Binder design against a cyanobacterial acetyltransferase

Our target is a GCN5-related N-acetyltransferase from Cyanophyceae: MDLIQIQPVNYQQEKIVINTIRTLVFQQEQGVAPELEFDGQDETATHLLAYLNDKPVGTLRIRQLQPEIVKIERLAVLKPARGQGIGKKLMISALTLVQKNPQIKQVTLNAQDYIKKLYETLGFEQIGDRFDEAGIPHVKMIKQLPHS

We start from this 66-residue minibinder: QSVEEIQERLYELAERVYRKAMKIAKRVKDEKLKKIIQEIATEFQEKMLQLALDIKRKENKEEEKQ

A model of the two together, with the target as the first chain:
């Protein structure tokens, strides 16, 4: 049986692992230019790592945009580890972490079209029309968080 | 040498080799040779990065048992 563990991590301590996962997924698989993928904002963001049987296989980051608004970005799962719900578990863990701060009222993200359904099952709603980000079509999505 | 140091060295080597190989490929006029250089550089980067992830898995398991 496979064990999936997800936890927040210190970026300085885990940055090689995080950057490796993102390079494999975004740069090698998706062709995202390195300078677009690594934008200088990782050191002030919150990062999660997902482990499958103690191997790091997935990540995402959470950035504060405004006092009440955070953005979830850079959701990545290594290709051999896909199909086991790790991306959904990463998102659930991120939402759980964000909800510990009652000041946060809204979570936003930019979704590639093909993964939009996952975010809808987590309570995100599309806002506006499709746009290009890093050469790939995206839609903006938001989730309003409960008051109490 | 710690596992984190080995991971860092593998990541830096993979990035450096890839960058230099792509600079060489830009100067190559023969499209077939250019494509071969790019493919080898890409495969090298992928293999080194996968190795860096695999090494950390083994070391963490031994430390957690103690």
């Amino acid at each position: 049986m496979d064990l999936i563990q997800i936890q927040p991590v210190n970026y300085q301590q885990e940055k090689i692992v995080i950057n490796t996962i993102r390079t494999l997924v975004f740069q090698q698989e998706q062709g995202v230019a390195p300078e677009l993928e690594f934008d200088g904002q990782d050191e002030t963001a919150t990062h999660l790592l997902a482990y499958l049987n103690d191997k790091p296989v997935g990540t995402l980051r959470i950035r504060q945009l405004q006092p009440e608004i955070v953005k979830i970005e850079r959701l990545a799962v290594l290709k051999p580890a896909r199909g086991q719900g790790i991306g959904k578990k990463l998102m659930i863990s991120a939402l759980t972490l964000v909800q510990k701060n009652p000041q946060i009222k809204q979570v936003t993200l930019n979704a590639q079209d093909y993964i939009k359904k996952l975010y809808e099952t987590l309570g995100f709603e599309q806002i506006g029309d499709r746009f290009d980000e890093a050469g790939i079509p995206h839609v903006k999505m938001i989730k309003q968080l409960p008051h109490s | 040498q710690s596992v984190e140091e080995i991971q860092e060295r593998l990541y830096e080597l993979a990035e450096r080799v890839y960058r230099k190989a792509m600079k060489i490929a830009k100067r190559v006029k023969d499209e077939k040779l250019k494509k071969i250089i790019q493919e080898i550089a890409t495969e090298f980067q992928e293999k080194m990065l996968q190795l860096a992830l695999d090494i950390k898995r083994k070391e963490n398991k031994e430390e957690e048992k103690q």

Every structure and every verdict on binding here comes from computation, not experiment.

1. We change arginine 57 to glutamate, in the binder's second helix, and this is predicted to hurt binding. Arg57 makes no lasting contact, yet with Glu57 the binder can no longer be placed reliably. Repulsion from the target's nearby Asp54 is one possible reason. We keep the starting design.

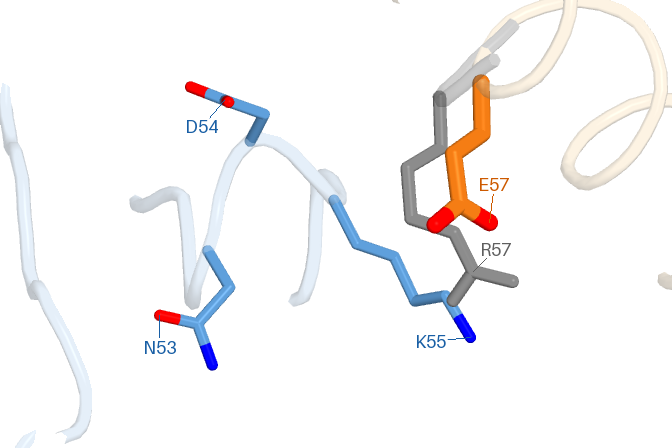
Arginine 57 to glutamate near target Asn53, Asp54 and Lys55, with the old side chain gray, the new one orange and target residues blue. These views use one predicted model apiece and draw its polar contacts as dashes; only those that persist from model to model count as bonds in the text.

2. Next come glutamate 8 to leucine, in the first helix, and glutamine 45 to glycine, in the second. Computed affinity declines. Glu8 originally rests against target Ile16, and Gln45 hydrogen-bonds to target Gln28; now the binder's position is uncertain. Glycine cannot make that side-chain bond and tends to destabilize helices, but either substitution could be responsible. We drop both.

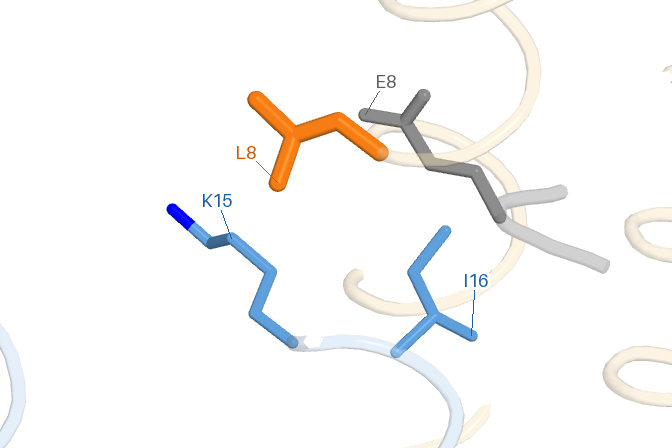
Glutamate 8 to leucine, with target Lys15 and Ile16.

3. Changing glutamine 50 to tryptophan and aspartate 54 to glutamate is neither a gain nor a loss in predicted binding. Gln50 only grazes the target, whereas the large tryptophan ring lies against its Leu24, Leu78 and Pro80. The binder's Glu54, however, loses the salt bridge its aspartate made with target Lys55. The effects may cancel, and we keep neither.

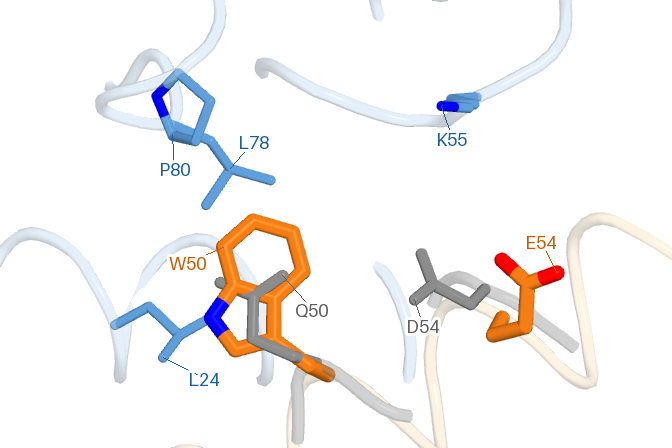
Glutamine 50 to tryptophan and aspartate 54 to glutamate, with target Leu24, Lys55, Leu78 and Pro80.

4. With threonine 42 to serine and arginine 57 to leucine, the binder is expected to bind much like the starting design. Position 42 goes from brushing target Gln28 to making a backbone hydrogen bond with it, and Leu57 settles against target Asp54 and Lys55. The contacts don't explain why nothing is gained, and we set the pair aside.

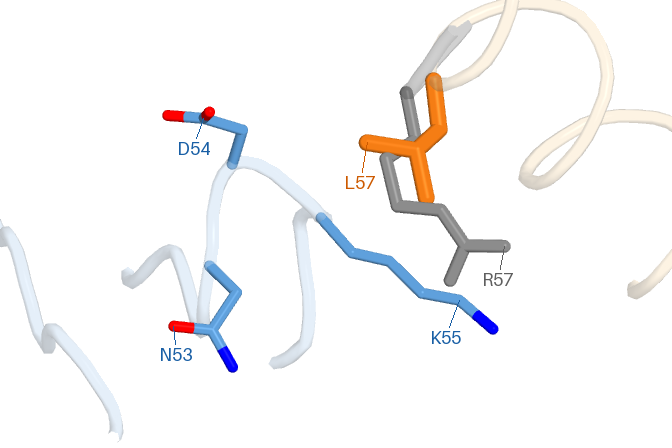
Arginine 57 to leucine, with target Asn53, Asp54 and Lys55.

5. We evaluate glutamine 7 to glutamate with lysine 56 to glutamine, and modelled binding suffers. Gln7 only skims target Ile16 and Val17, and Lys56 has no stable partner, yet without them the binding position becomes uncertain. Both substitutions make the binder more negative, which may be unfavorable near target Glu14. Neither stays.

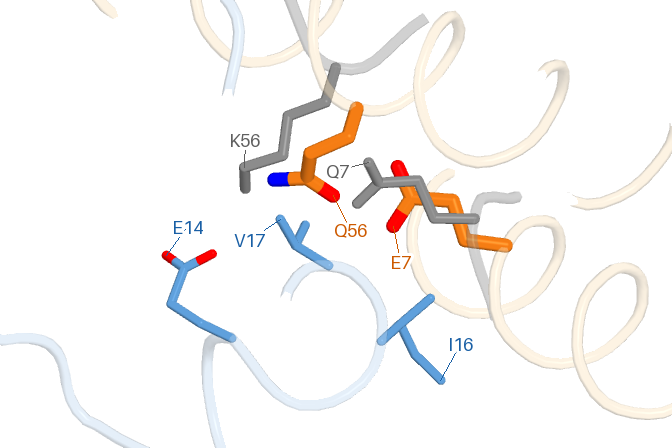
Lysine 56 to glutamine and glutamine 7 to glutamate, with target Glu14, Ile16 and Val17.

6. Alanine 52 to valine with asparagine 60 to valine is predicted to help binding. Neither original residue holds a steady contact. Now Val52 reaches Thr20 on the target's helix, Val60 meets Asp54 in a target loop, and the binder's Lys56 comes against target Pro56. Modest nonpolar side chains seem to fill gaps here, though the two share the credit. This becomes the best design so far.

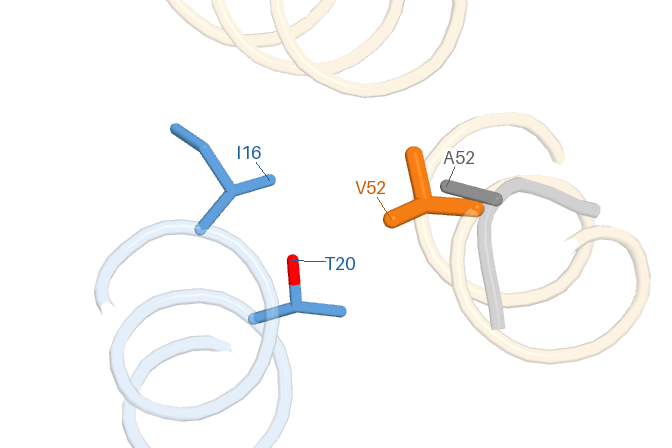
Alanine 52 to valine, with target Ile16 and Thr20.

7. With glutamine 7 to leucine and leucine 49 to serine, computed affinity falls below the best design so far. Position 7 grazes target Ile16 either way. Leu49 spans target Thr20, Thr23 and Leu24, but the small, polar serine reaches only Leu24, and the binder's Lys56 and Val60 also lose contact. Thinning this central nonpolar patch is the likelier cause. We discard the pair.

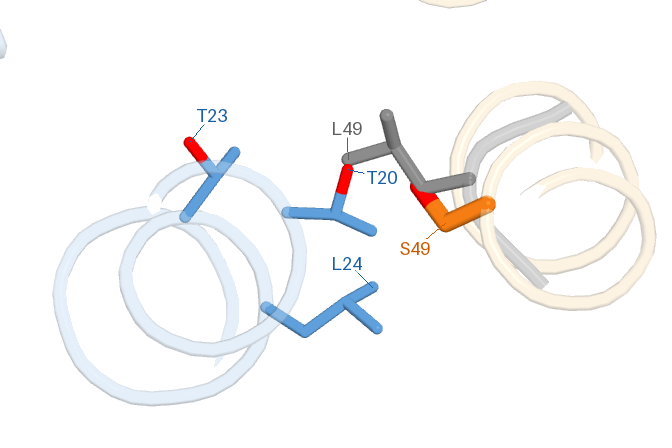
Leucine 49 to serine, with target Thr20, Thr23 and Leu24.

8. Threonine 42 to serine returns, now with arginine 57 to alanine, and predicted binding improves. Ser42 again makes a backbone hydrogen bond with target Gln28. Arg57, which by now leans on target Asp54 and Lys55, gives way to a methyl group touching only Lys55. A small side chain may fit better here, but variant 4 had a different background, so we cannot credit alanine alone. Both go forward.

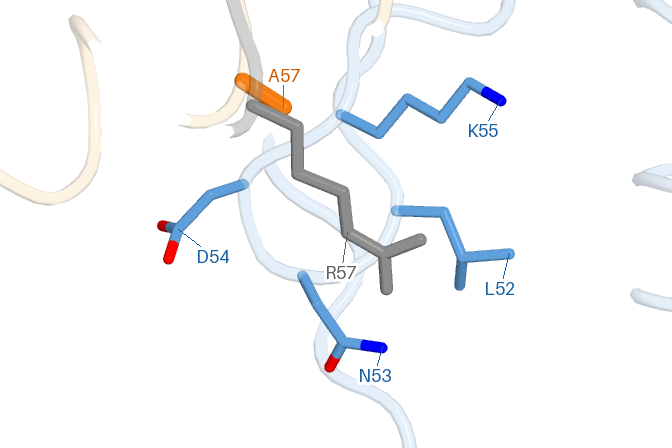
Arginine 57 to alanine, with target Leu52, Asn53, Asp54 and Lys55.

9. Carrying glutamate 15 to serine and alanine 57 to histidine, the binder is expected to bind worse. Ser15 gives up glutamate's faint contact with target Thr23 and Gln27. His57 touches target Asp54 as well as Lys55, but the binder's Val52 leaves target Thr20. The ring may nudge the helix out of place, though serine could contribute. We retain Glu15 and Ala57.

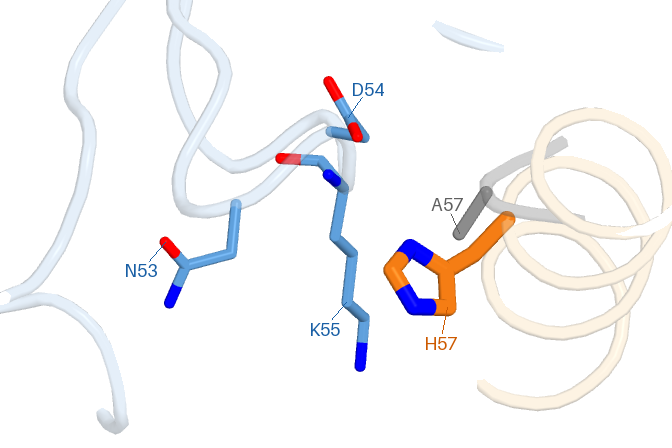
Alanine 57 to histidine, with target Asn53, Asp54 and Lys55.

10. We try glutamine 45 to tyrosine with lysine 61 to valine, which weakens modelled binding. Tyr45 lies against target Thr23 and Gln28 but lacks glutamine's hydrogen bond. The binder's Tyr18 picks up a bond to Gln28, while Ser42 loses its own. Val61 gives up lysine's light contact with target Asp54, and Val60 separates from it too. The losses apparently outweigh the gains, and we keep neither substitution.

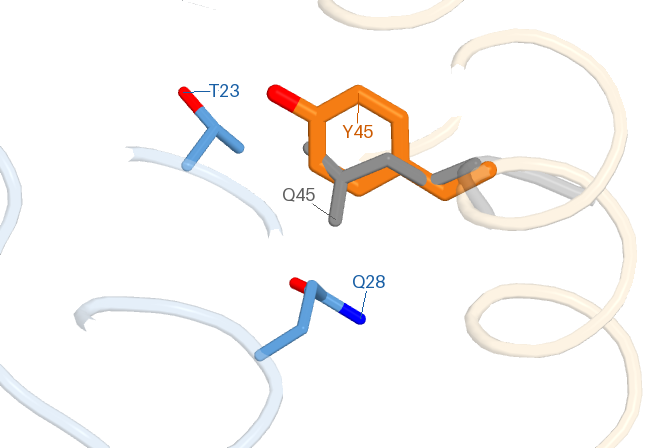
Glutamine 45 to tyrosine, with target Thr23 and Gln28.

11. Glutamate 64 to lysine, near the end of the second helix, is predicted to help binding. Glu64 puts a negative charge beside target Asp54. Lysine replaces that likely repulsion with a salt bridge, and also hydrogen-bonds to Gln5 on a target strand. This substitution comes alone, so it earns the credit, and we carry it forward.

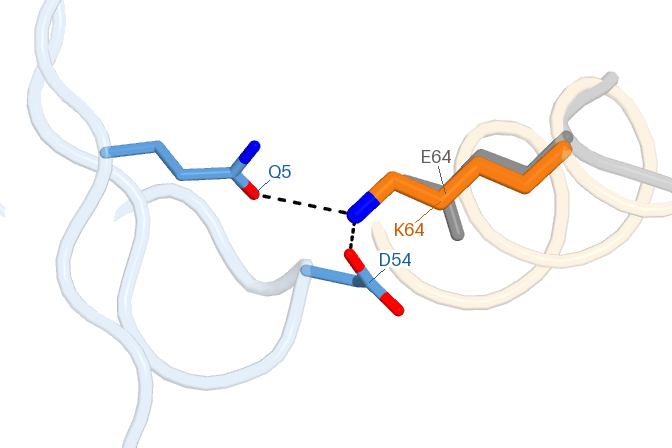
Glutamate 64 to lysine, with target Gln5 and Asp54.

12. With glutamine 7 to methionine and lysine 61 to arginine, computed affinity rises above the best design so far. Met7 skims target Ile16 and Val17 just as glutamine does. Lys61 merely rests against target Asp54, whereas arginine's broad, charged tip adds a salt bridge to it and a hydrogen bond to the backbone of target Asn53. The contacts point to arginine, though it is not tested alone. We keep both.

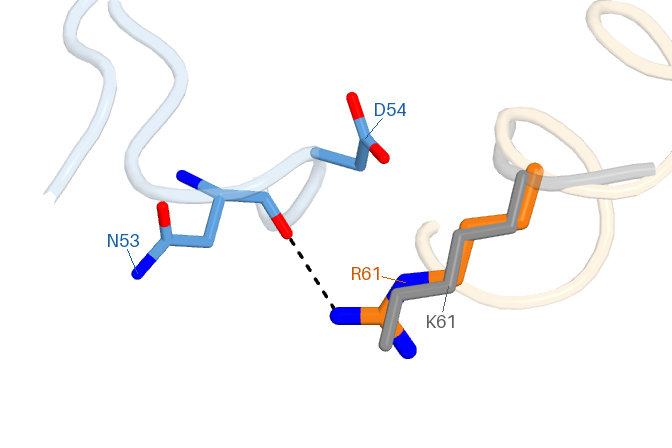
Lysine 61 to arginine, with target Asn53 and Asp54.

13. Serine 42 to histidine with leucine 53 to tryptophan is a large step backward in predicted binding. His42 preserves the backbone bond with target Gln28. Leu53 sits against target Thr20 and Ile21, but tryptophan instead meets Lys55 and Leu78 and hydrogen-bonds to the backbone of Pro56. The binder's Tyr11 and Val52 both leave Thr20, and Gln45 loses packing against Gln28. The ring is probably too bulky for this central spot. We reject the pair.

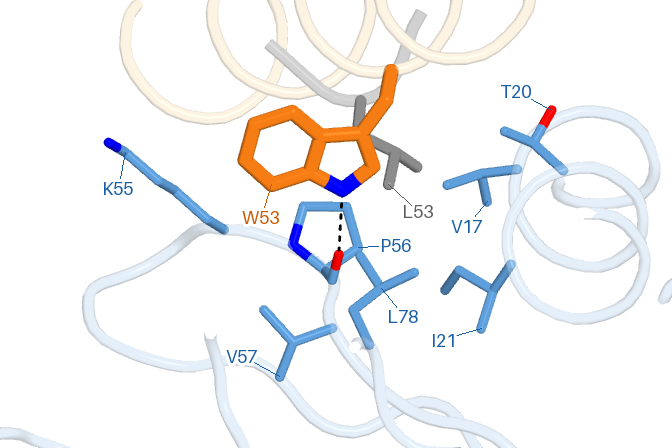
Leucine 53 to tryptophan, with target Val17, Thr20, Ile21, Lys55, Pro56, Val57 and Leu78.

14. Carrying arginine 27 to lysine and glutamate 46 to alanine, the binder is expected to bind like the best design so far. Position 27 stays clear of the target. Ala46 only brushes target Leu24, which glutamate rests against, and the binder's Tyr11 loses a hydrogen bond to target Thr23. These contacts seem dispensable here, but with no gain we keep neither substitution.

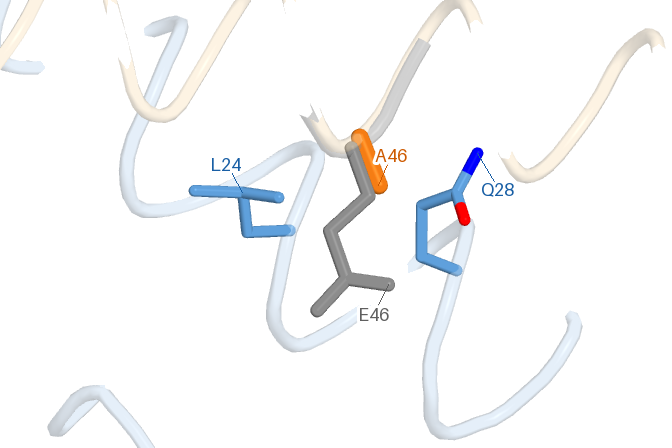
Glutamate 46 to alanine, with target Leu24 and Gln28.

15. We evaluate tyrosine 11 to serine with lysine 64 to phenylalanine, and modelled binding weakens. Tyr11 covers target Ile16, Asn19 and Thr20 and hydrogen-bonds to Thr23; serine scarcely reaches Ile16. Phe64 still touches target Asp54 but offers no salt bridge and no bond to Gln5, and the binder's Arg61 loses its salt bridge too. Either substitution could explain the decline, and both are dropped.

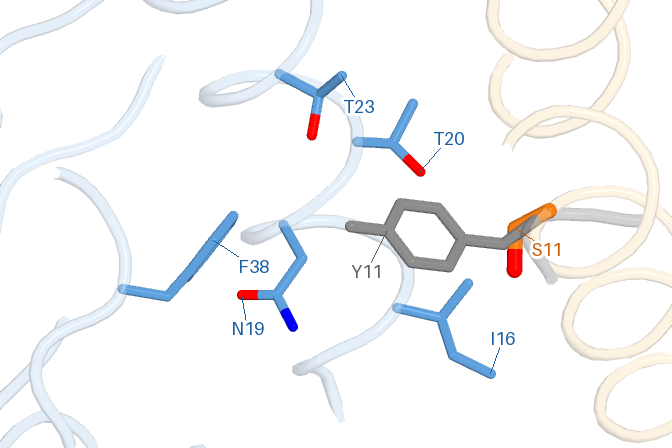
Tyrosine 11 to serine, with target Ile16, Asn19, Thr20, Thr23 and Phe38.

16. Valine 52 to glutamate is predicted to hurt binding. Valine's nonpolar contact with target Thr20 is exchanged for a hydrogen bond. That bond probably cannot repay the cost of drawing a charged group partly out of water. Val52 stays.

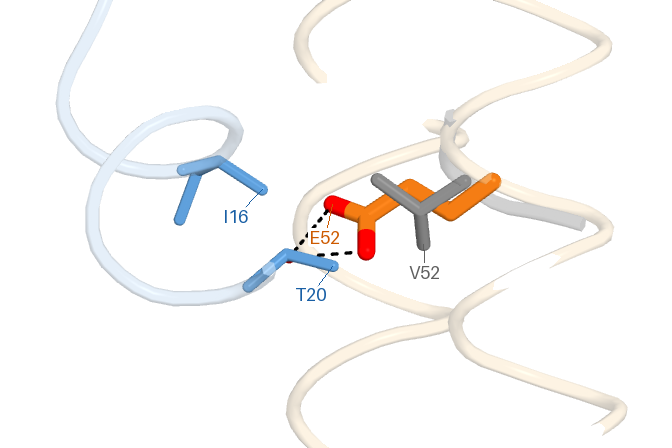
Valine 52 to glutamate, with target Ile16 and Thr20.

17. With isoleucine 36 to lysine and isoleucine 40 to alanine, computed affinity is on par with the best design so far. Neither position in the second helix engages the target, before or after, which likely explains the indifference. We keep the isoleucines.

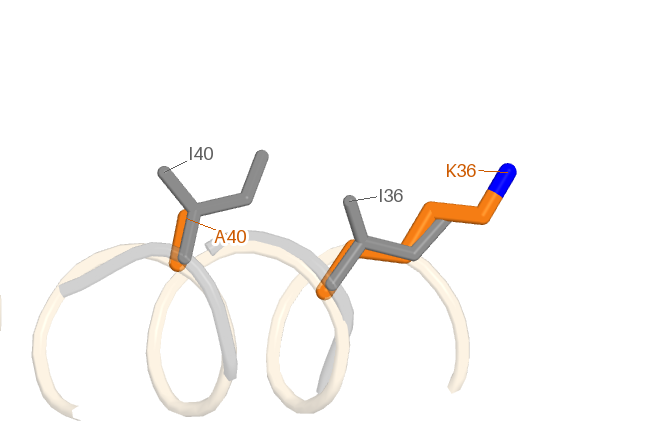
Isoleucine 36 to lysine and isoleucine 40 to alanine, with no target residue close enough to be drawn.

18. Tyrosine 11 to leucine with lysine 64 to asparagine is a setback in predicted binding. Leucine only grazes target Ile16, Asn19 and Thr20, and cannot hydrogen-bond to Thr23. Asn64 hydrogen-bonds to target Asp54, but the bond to Gln5 and the salt bridges from binder positions 61 and 64 disappear. As in variant 15, we cannot separate losing the ring from losing the charge. Neither substitution stays.

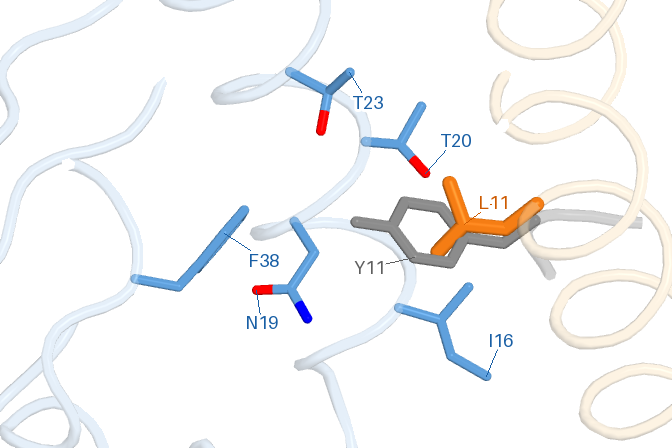
Tyrosine 11 to leucine, with target Ile16, Asn19, Thr20, Thr23 and Phe38.

The best design overall is variant 12, which carries Met7, Ser42, Val52, Ala57, Val60, Arg61 and Lys64. Its interface is modelled with confidence, and it is predicted to bind far better than the starting design: QSVEEIMERLYELAERVYRKAMKIAKRVKDEKLKKIIQEIASEFQEKMLQLVLDIKAKEVREEKKQ

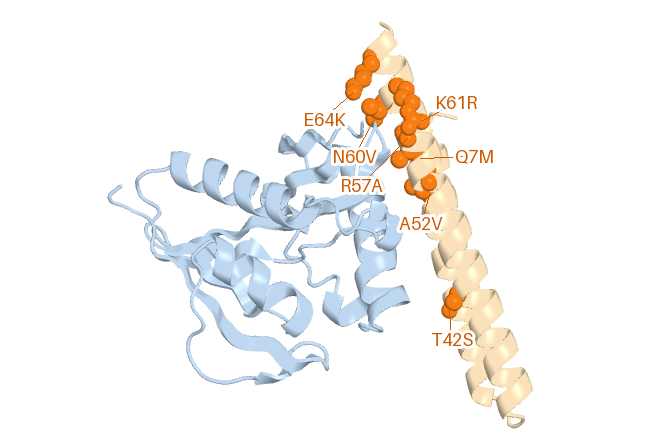
The final complex, with the target pale blue, the binder pale orange and the side chains that differ from the start as orange spheres.

So what does this target want? Along its helix from Ile16 to Leu24, the predictions favor a snug, largely nonpolar surface: the binder's Tyr11, Leu49, Val52 and Leu53, all converging on target Thr20. At target Gln28, they favor hydrogen bonds from the binder's Gln45 and the backbone at position 42.

Around the target's Asp54, they favor positive charge from Arg61 and Lys64, with compact Ala57 and Val60 alongside. Further salt bridges join the binder's Lys56 to target Glu14, and the binder's own Asp54 to target Lys55.

They disfavor glutamate at binder positions 52, 57 and 64. On the weaker evidence of paired substitutions, they also argue against shrinking Tyr11 or Leu49, replacing Gln45, removing the charge at 56 or 64, and putting a bulky ring at 53.